The target is a WapI family immunity protein from Cyanophyceae, possibly just one domain of it, and the binder is a 68-residue minibinder.

Target sequence: MQFTVKGNQEKVIIRIQGINNLIADDYWDRNWISSEIEIILPGYHANFLGDIRTEEIFIFLEQLKEISQTLSGIAELNTMEGLINLKAEINNLGHIQWTGKTTYPIGNGNTLTFNFSNDQSFLSNLITELQMITKHFSIIGNL

Starting binder: QRPIVRVVVLELRFENAIVRARLSFDADGQAQRLRFRPLEFDGSRAEFRALRQKAYKRVNARLYRLNN

Predicted starting complex, target first:
């Protein structure tokens, strides 16, 4: 399973490798997935492994559904370890400005920042991909 | 991912909260995990995510010192 954010010459691909800790049953330790991040930009290519929370993907999905309906506001993938952050800002014409940041290795590694644009026509497929991921990798445990 | 050889656990105190930071490093001193959870916190998950960003910045500024 994977999801992809696309521009004209840009791709940000998050490929899910699997559940990080099958033994944990609490909200804070269980909801980690191992992922491969690939970023393709004019003049740049990044590829690395890291962990993301299923909660973070779910929040991103819900925010994308909201901005797709309203044509206003922001949707963000905001990761606890700062591995990758993505922000979509949509206007009332359906144009979307994407900004992104990665830090690898996490913490004090190298940082890549990028931006590109697309529009509301890209959101249906992205939302479908994220829905499939969140259905398969559900959030486990109560606080 | 690279093997974890050192784990540092911190309790970060805020005015109305305590956040546990669990920091895991490899043999070269590179962070492999930077994980946060509430130990004491009387707020929503959304409010904790905002507090977590503050906790992350506090830890990130000190990563070199914490690994040495």
């Amino acid at each position: 399973m994977q999801f992809t954010v696309k521009g004209n010459q840009e791709k940000v691909i998050i490929r899910i490798q699997g559940i990080n800790n099958l033994i944990a049953d609490d909200y804070w330790d269980r909801n980690w997935i191992s992922s491969e991040i690939e970023i393709i930009l004019p003049g740049y290519h990044a590829n690395f492994l890291g962990d993301i929370r299923t909660e973070e993907i779910f929040i991103f999905l819900e925010q994308l559904k909201e901005i797709s309906q309203t044509l206003s506001g922001i949707a963000e993938l905001n990761t606890m370890e700062g591995l990758i952050n993505l922000k979509a800002e949509i206007n009332n014409l359906g144009h979307i400005q994407w900004t992104g940041k990665t830090t690898y290795p996490i913490g004090n590694g190298n940082t890549l920042t990028f931006n590109f644009s697309n529009d509301q026509s890209f959101l249906s497929n992205l939302i479908t991909e994220l829905q499939m991921i969140t259905k398969h990798f559900s959030i486990i445990g109560n606080l | 991912q690279r093997p974890i050889v050192r784990v540092v656990v911190l309790e970060l105190r805020f005015e109305n909260a305590i956040v546990r930071a669990r920091l895991s490093f490899d043999a070269d001193g590179q962070a492999q995990r930077l994980r946060f959870r509430p130990l004491e916190f009387d707020g929503s998950r959304a409010e904790f995510r905002a507090l977590r960003q503050k906790a992350y910045k506090r830890v990130n500024a000190r990563l070199y010192r914490l690994n040495n």

The starting design meets the target with its third strand, the loop before it, and its helix. In the loop, Gln30 and Ala31 rest on target Pro105 and Ile106. Along the strand, Leu34 makes a backbone hydrogen bond to target Glu81, Arg35 lies against target Trp32, Phe36 covers target Met80, and Arg37 and Pro38 touch target Trp28. The helix adds Phe48 against that same tryptophan, while its Arg49 and Arg52 form salt bridges with target Glu55 and Glu56, respectively.

All structures here are computed, and every effect on binding is estimated from those models rather than measured. Each variant is compared with the parent sequence, meaning the best design up to that point. Mutations are always in the binder.

Q: What happens with Arg33→Val and Arg49→Glu?

A: The pair is predicted to be neutral, and the parent sequence stays. Val33 gives up a hydrogen bond to target Asn20, and Glu49 loses both the salt bridge to target Glu55 and the packing on target Ile59. Binder Arg52 also parts from target Glu56. However, binder Arg45 picks up target Glu55, and Leu34 and Arg35 pack on target Glu81, which may offset the losses.

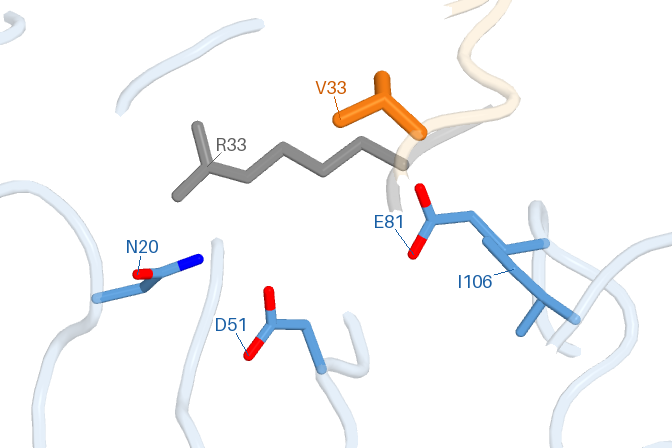
Arg33→Val near target Asn20, Glu81 and Ile106, with the old side chain gray, the new one orange and target residues blue. These views use one predicted model apiece and draw its polar contacts as dashes; the text goes by what most predictions agree on, which may be fewer bonds.

Q: How does the binder respond to Leu34→Asn with Arg35→Met?

A: The modelled interface deteriorates sharply, and no reliable bound arrangement emerges. In the parent sequence, Leu34 packs on target Ile106, and Arg35 pairs with target Asp51 and Glu81. Making the first polar and the second uncharged plausibly unsettles the strand, though their effects cannot be separated.

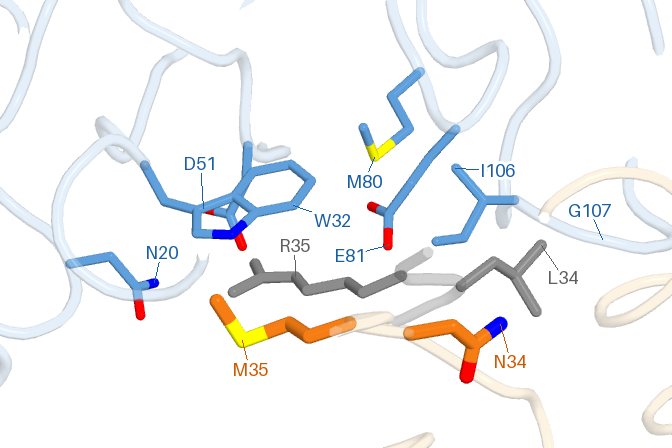
Leu34→Asn and Arg35→Met with target Trp32, Asp51, Glu81 and Ile106.

Q: What do Ala31→Leu and Ala46→Leu do?

A: They are computed to be favorable, and this variant becomes the parent sequence. Leu31 keeps the contact with target Ile106, although binder Leu34 loses its own. Leu46 reaches target Ile59, which alanine did not steadily touch. Larger nonpolar side chains probably cover these two isoleucines better, but either mutation could account for the gain.

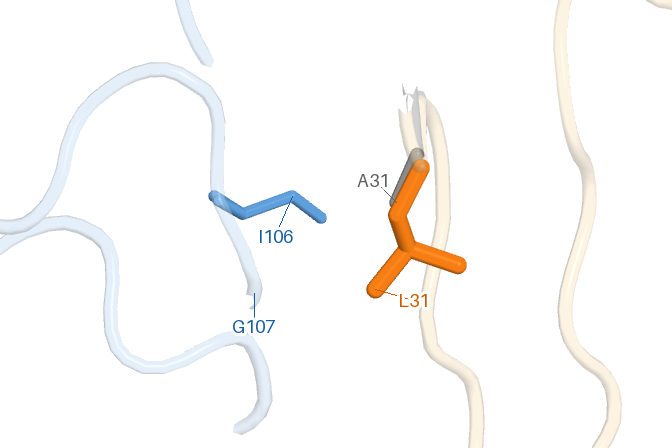
Ala31→Leu beside target Ile106 and Gly107.

Q: What follows from Gln53→Leu and Tyr56→Phe?

A: This variant ranks much lower. In the new parent sequence, Gln53 hydrogen-bonds to target Asn78, which leucine cannot do with its side chain. Phe56 stays on target Gly82 but loses tyrosine's contact with target Glu81. Binder Arg52 also loses its salt bridges, now to both target Glu55 and Glu56, suggesting that removing these polar groups disturbs the helix's fit.

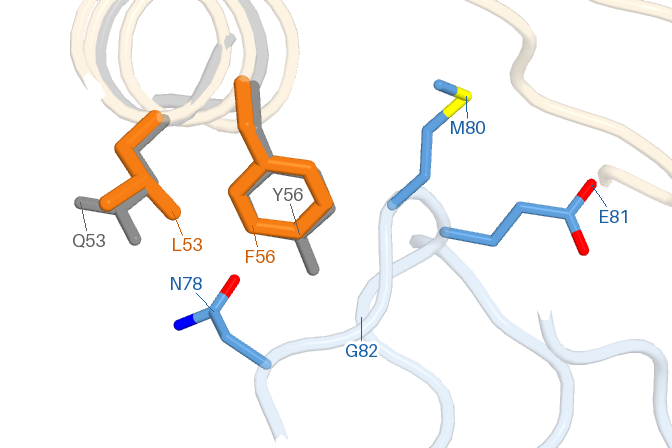
Gln53→Leu and Tyr56→Phe facing target Asn78, Glu81 and Gly82.

Q: How does Arg35→Lys fare alongside Arg45→Met?

A: The combination is predicted to be strongly deleterious, leaving the binder's placement uncertain. Arg45 had packed on target Tyr27 and Leu143. Lysine preserves the charge at position 35, so charge alone does not rescue this pair; arginine's flat guanidinium group may better suit target Trp32.

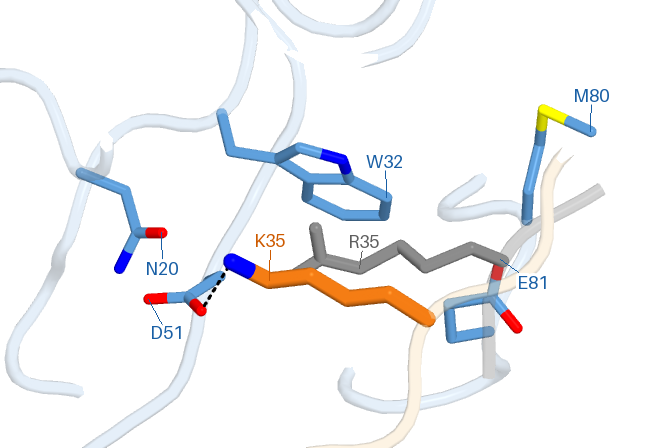
Arg35→Lys among target Trp32, Asp51 and Glu81.

Q: What is the effect of Leu31→Trp, Arg52→Lys and Tyr56→Gln?

A: Together they are computed to be highly unfavorable. Trp31 touches target Gly107 as well as Ile106, but the helix gives up a good deal. Lys52 keeps only the packing on target Met80, losing both salt bridges and a hydrogen bond to the backbone of target Asn78. Gln56 leaves target Glu81 and Gly82. These losses probably outweigh the added loop contact.

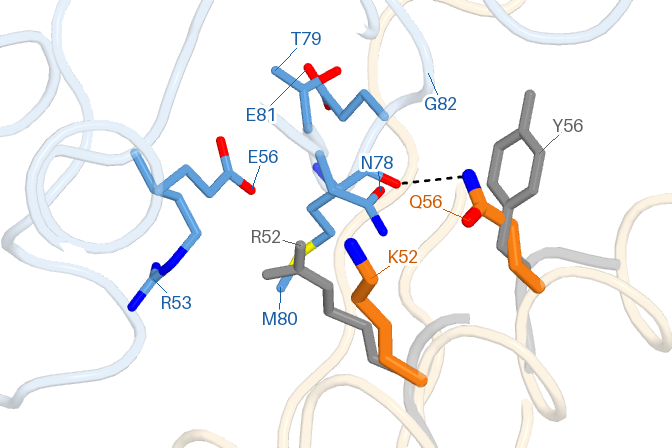
Arg52→Lys and Tyr56→Gln near target Glu56, Asn78, Met80 and Glu81.

Q: What if Arg35→Ile is paired with Arg45→Phe?

A: The variant ranks far below the parent sequence, and the model cannot dock it convincingly. Phenylalanine might seem suited to target Tyr27 and Leu143, but isoleucine cannot reproduce Arg35's reach or its pairing with target Asp51 and Glu81. Either change may be responsible.

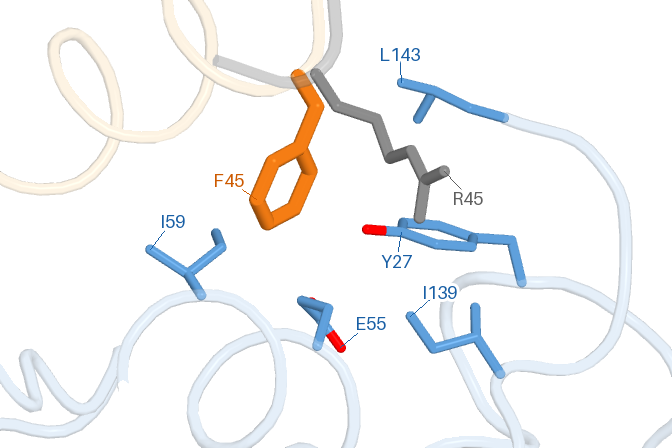
Arg45→Phe beside target Tyr27, Ile59 and Leu143.

Q: How do Gln32→Phe and Gln53→His compare with the parent sequence?

A: The modelled interface deteriorates. Phe32 only grazes target Glu81 and Ile106, just as glutamine did, so the ring adds little. His53 has no steady contact, and the lost hydrogen bond and packing with target Asn78 are the likelier cost.

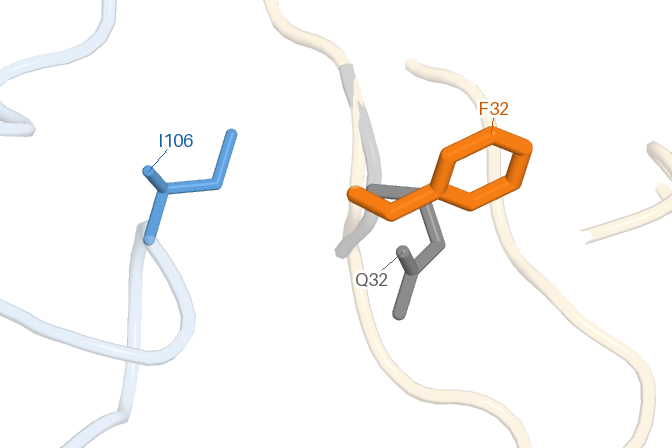
Gln32→Phe near target Ile106.

Q: What comes of Arg33→Trp with Arg49→Ser?

A: The pair is predicted to be deleterious. Trp33 remains marginal to the interface, and the short Ser49 hardly reaches target Ile59, on which arginine packed. Binder Gln30 gains a hydrogen bond to the backbone of target Ile106, but that apparently does not repay two lost salt bridges, from binder Arg35 to target Asp51 and from binder Arg52 to target Glu55.

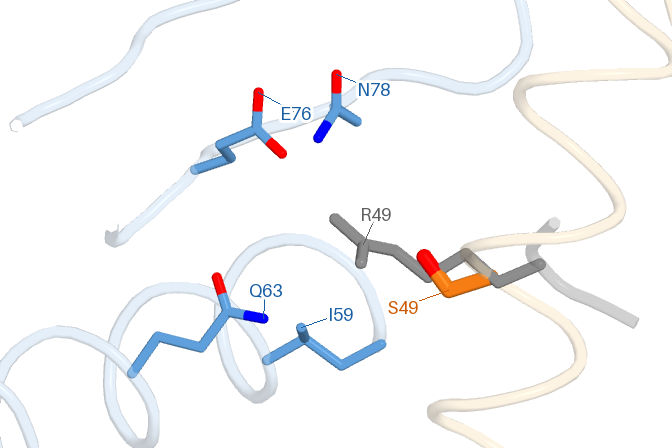
Arg49→Ser near target Ile59, Gln63 and Asn78.

Q: What happens when Arg45→Pro accompanies Arg52→Lys?

A: This variant ranks lower. Pro45 retains the packing on target Tyr27 and Leu143, and Lys52 here keeps both salt bridges and the contact with target Met80. The hydrogen bond to the backbone of target Asn78 is missing, as in the earlier Lys52 variant. Arginine's branched tip may be needed to serve all these partners at once.

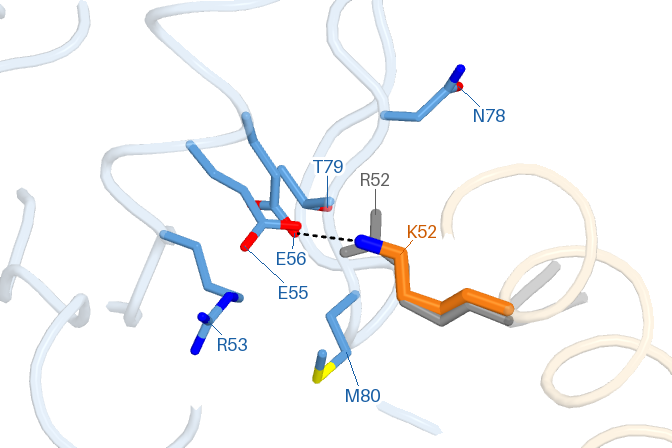
Arg52→Lys with target Glu55, Glu56, Asn78 and Met80.

Q: What do Arg35→Val and Arg45→Val bring?

A: They are computed to be very unfavorable, with no dependable model of the complex. Valine is short and uncharged, a poor substitute for Arg35 between target Trp32 and the nearby acids. It also tends to disfavor helices, which could add a cost at position 45.

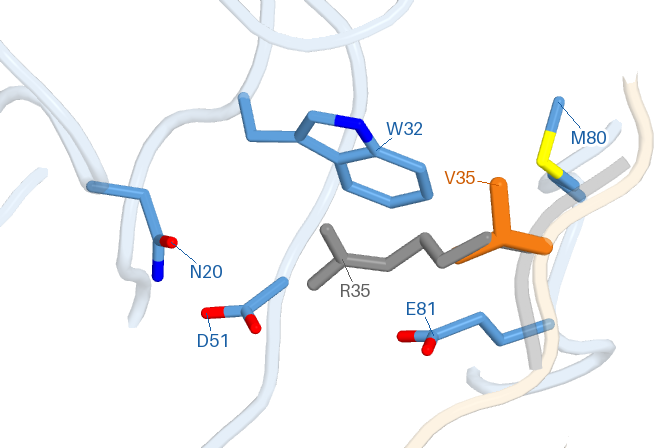
Arg35→Val, with the variant overlaid on the parent's pose, near target Trp32, Asp51 and Glu81.

Q: How does the binder handle Leu34→Asn, Pro38→Ile and Tyr56→Asn?

A: The modelled interface deteriorates severely, and the binding position is no longer well defined. The original residues meet the target at Glu81, Trp28 and the Glu81–Gly82 stretch, respectively. With three contact points altered together, no single cause can be assigned.

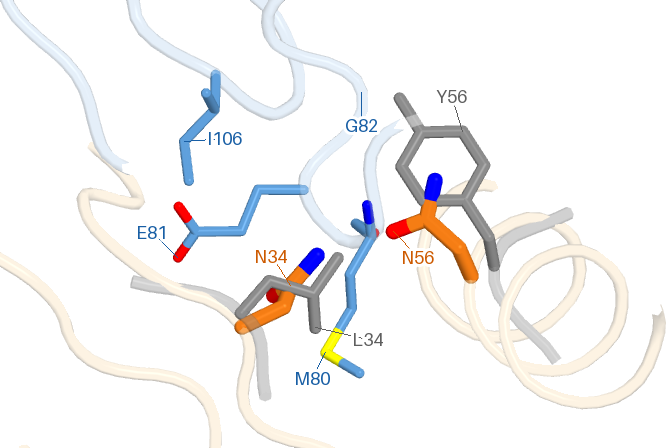
Leu34→Asn and Tyr56→Asn, with the variant overlaid on the parent's pose, near target Met80, Glu81 and Gly82.

Q: What results from Leu34→Val, Arg49→Glu and Gln53→Arg?

A: The trio is predicted to be strongly deleterious, and the complex cannot be modelled with confidence. Glu49 was tolerated in the first variant, which casts more suspicion on the other two. Valine reshapes the residue whose backbone binds target Glu81, and arginine replaces the amide that bonded to target Asn78.

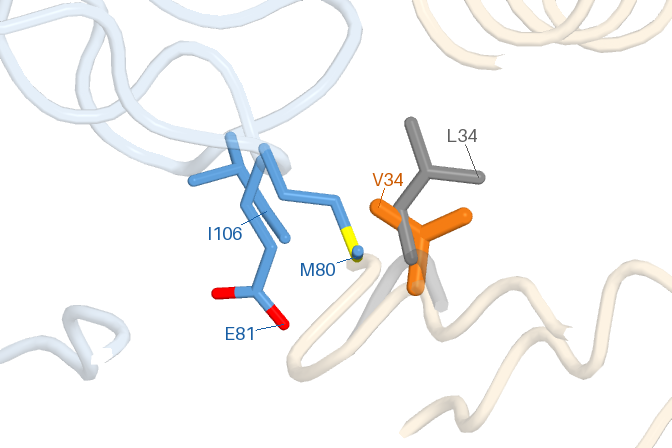
Leu34→Val beside target Met80, Glu81 and Ile106.

Q: What about Phe36→Tyr with Arg49→Lys?

A: Ranking falls far below that of the parent sequence. Tyr36 still packs on target Met80, while Lys49 only brushes target Ile59 and Asn78. The added hydroxyl may be awkward in a nonpolar spot, but these modest contact changes do not explain so large a drop.

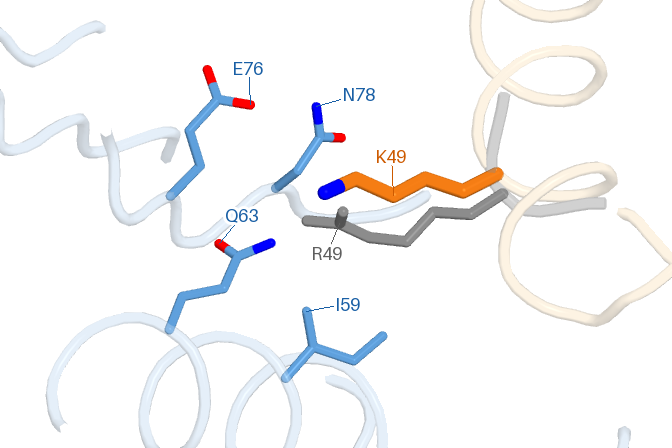
Arg49→Lys near target Ile59, Glu76 and Asn78.

Q: How does Leu34→Phe do in combination with Arg35→Met?

A: The pairing is computed to be highly unfavorable and yields no trustworthy placement. Keeping position 34 nonpolar does not rescue Met35. The ring may crowd the strand near target Glu81, or losing arginine beside target Trp32 may be enough by itself.

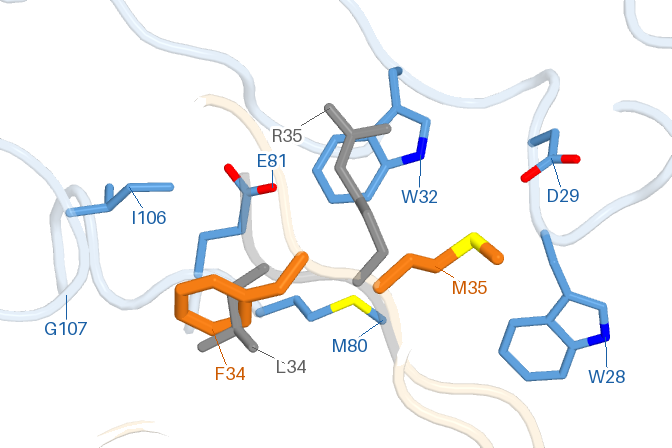
Leu34→Phe and Arg35→Met among target Trp28, Trp32, Glu81 and Ile106.

Q: What is predicted for Leu34→Ile and Arg37→His?

A: The modelled interface deteriorates greatly, and the binder finds no convincing seat. Isoleucine matches leucine in size but branches nearer the backbone, which could affect the hydrogen bond to target Glu81. Histidine, shorter and mostly neutral, is unlikely to replace Arg37's salt bridge with target Asp26.

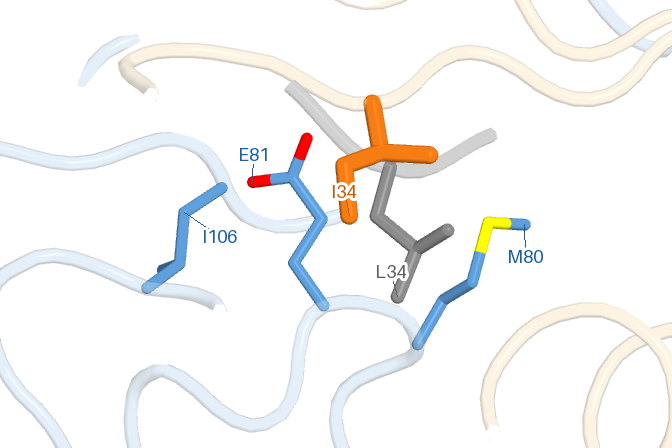
Leu34→Ile next to target Met80, Glu81 and Ile106.

Q: What do Glu15→Pro, Arg45→Pro and Arg49→Gln do together?

A: They are predicted to be beneficial, and all three pass into the parent sequence. Gln49 keeps the packing on target Ile59 and adds target Asn78, a mixed surface that may suit a long, neutral amide. Pro45 holds target Leu143 but lets go of Tyr27. Position 15 has no steady target contact before or after, though proline might stiffen its loop. The gain cannot be credited to any one mutation.

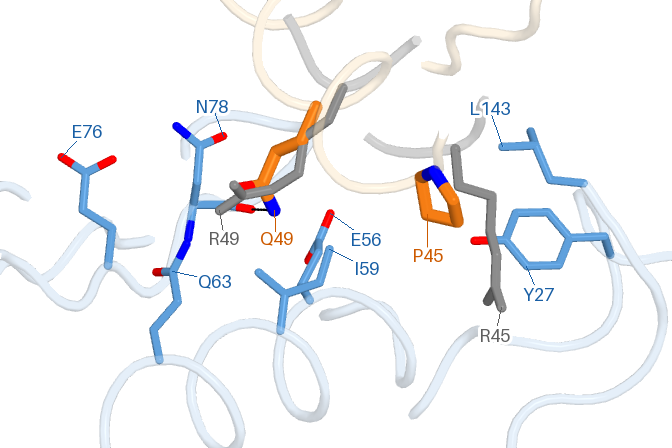
Arg45→Pro and Arg49→Gln near target Tyr27, Ile59, Asn78 and Leu143.

Q: What changes with Asp42→Lys and Asn67→Gln?

A: The modelled interface improves, and both mutations are carried forward. Gln67, one methylene longer than asparagine, forms a new hydrogen bond to target Asn108. Position 42 stays clear of the target, although its charge reversal could help from a distance, given the acidic site. The gain comes even though binder Arg35 loses its salt bridge to target Glu81.

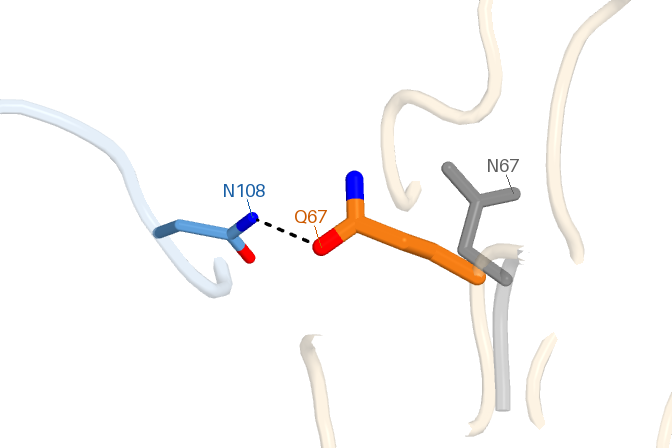
Asn67→Gln beside target Asn108.

Q: What happens with Phe36→Ser and Gln49→Val?

A: The variant ranks lower and is set aside. Ser36 barely reaches target Met80, and Val49 keeps target Ile59 but loses Asn78. Binder Arg37 loses its salt bridge to target Asp26, and binder Arg52 a hydrogen bond to target Asn78. New packing by binder Leu31, Leu34 and Pro45 seems too little to compensate.

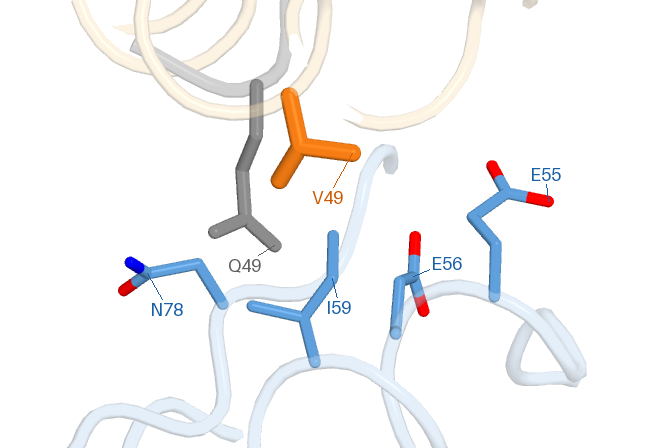
Gln49→Val with target Glu55, Glu56, Ile59 and Asn78.

The best design overall carries Glu15→Pro, Ala31→Leu, Asp42→Lys, Arg45→Pro, Ala46→Leu, Arg49→Gln and Asn67→Gln. It ranks far higher than the start, and its interface is predicted with confidence.

Final binder: QRPIVRVVVLELRFPNAIVRARLSFDADGQLQRLRFRPLEFKGSPLEFQALRQKAYKRVNARLYRLQN

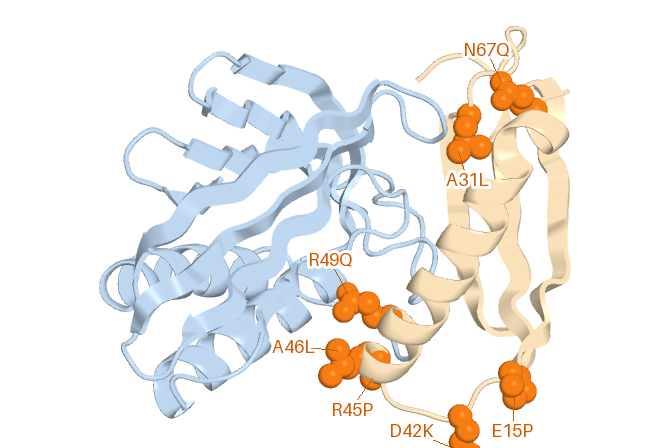
The final complex, with the target pale blue, the binder pale orange and side chains that differ from the start as orange spheres.

For this target, the predictions favor an intact binder strand from position 34 to 38. Leu34 bonds through its backbone to target Glu81, Arg35 lies on target Trp32, Phe36 covers target Met80, and Arg37 pairs with target Asp26 while joining Pro38 and the helix's Phe48 on target Trp28. Every variant altering Leu34 or Arg35 loses a reliable placement, although each also carries another mutation. Arg35 has no salt bridge in the final model, so its shape may matter as much as its charge.

On the binder's helix, the models favor arginine at 52 to link target Glu55, Glu56, Asn78 and Met80, despite the nearby positive charge of target Arg53. They also favor glutamines at 49 and 53 near target Asn78 and tyrosine at 56 over target Gly82. Position 45 accepts proline against target Leu143. Around the edges, the higher-ranking designs have leucines at 31 and 46, which arrived in contact with target Ile106 and Ile59, and Leu63 and Gln67 beside target Asn108.

The predictions argue against short side chains at binder positions 36 and 49, and show no benefit from aromatic rings at 32 or 33, which hardly reach the target. They also caution against swaps that merely look conservative, since variants with lysine for arginine, isoleucine for leucine, or an exchange between phenylalanine and tyrosine at these interface positions all rank lower.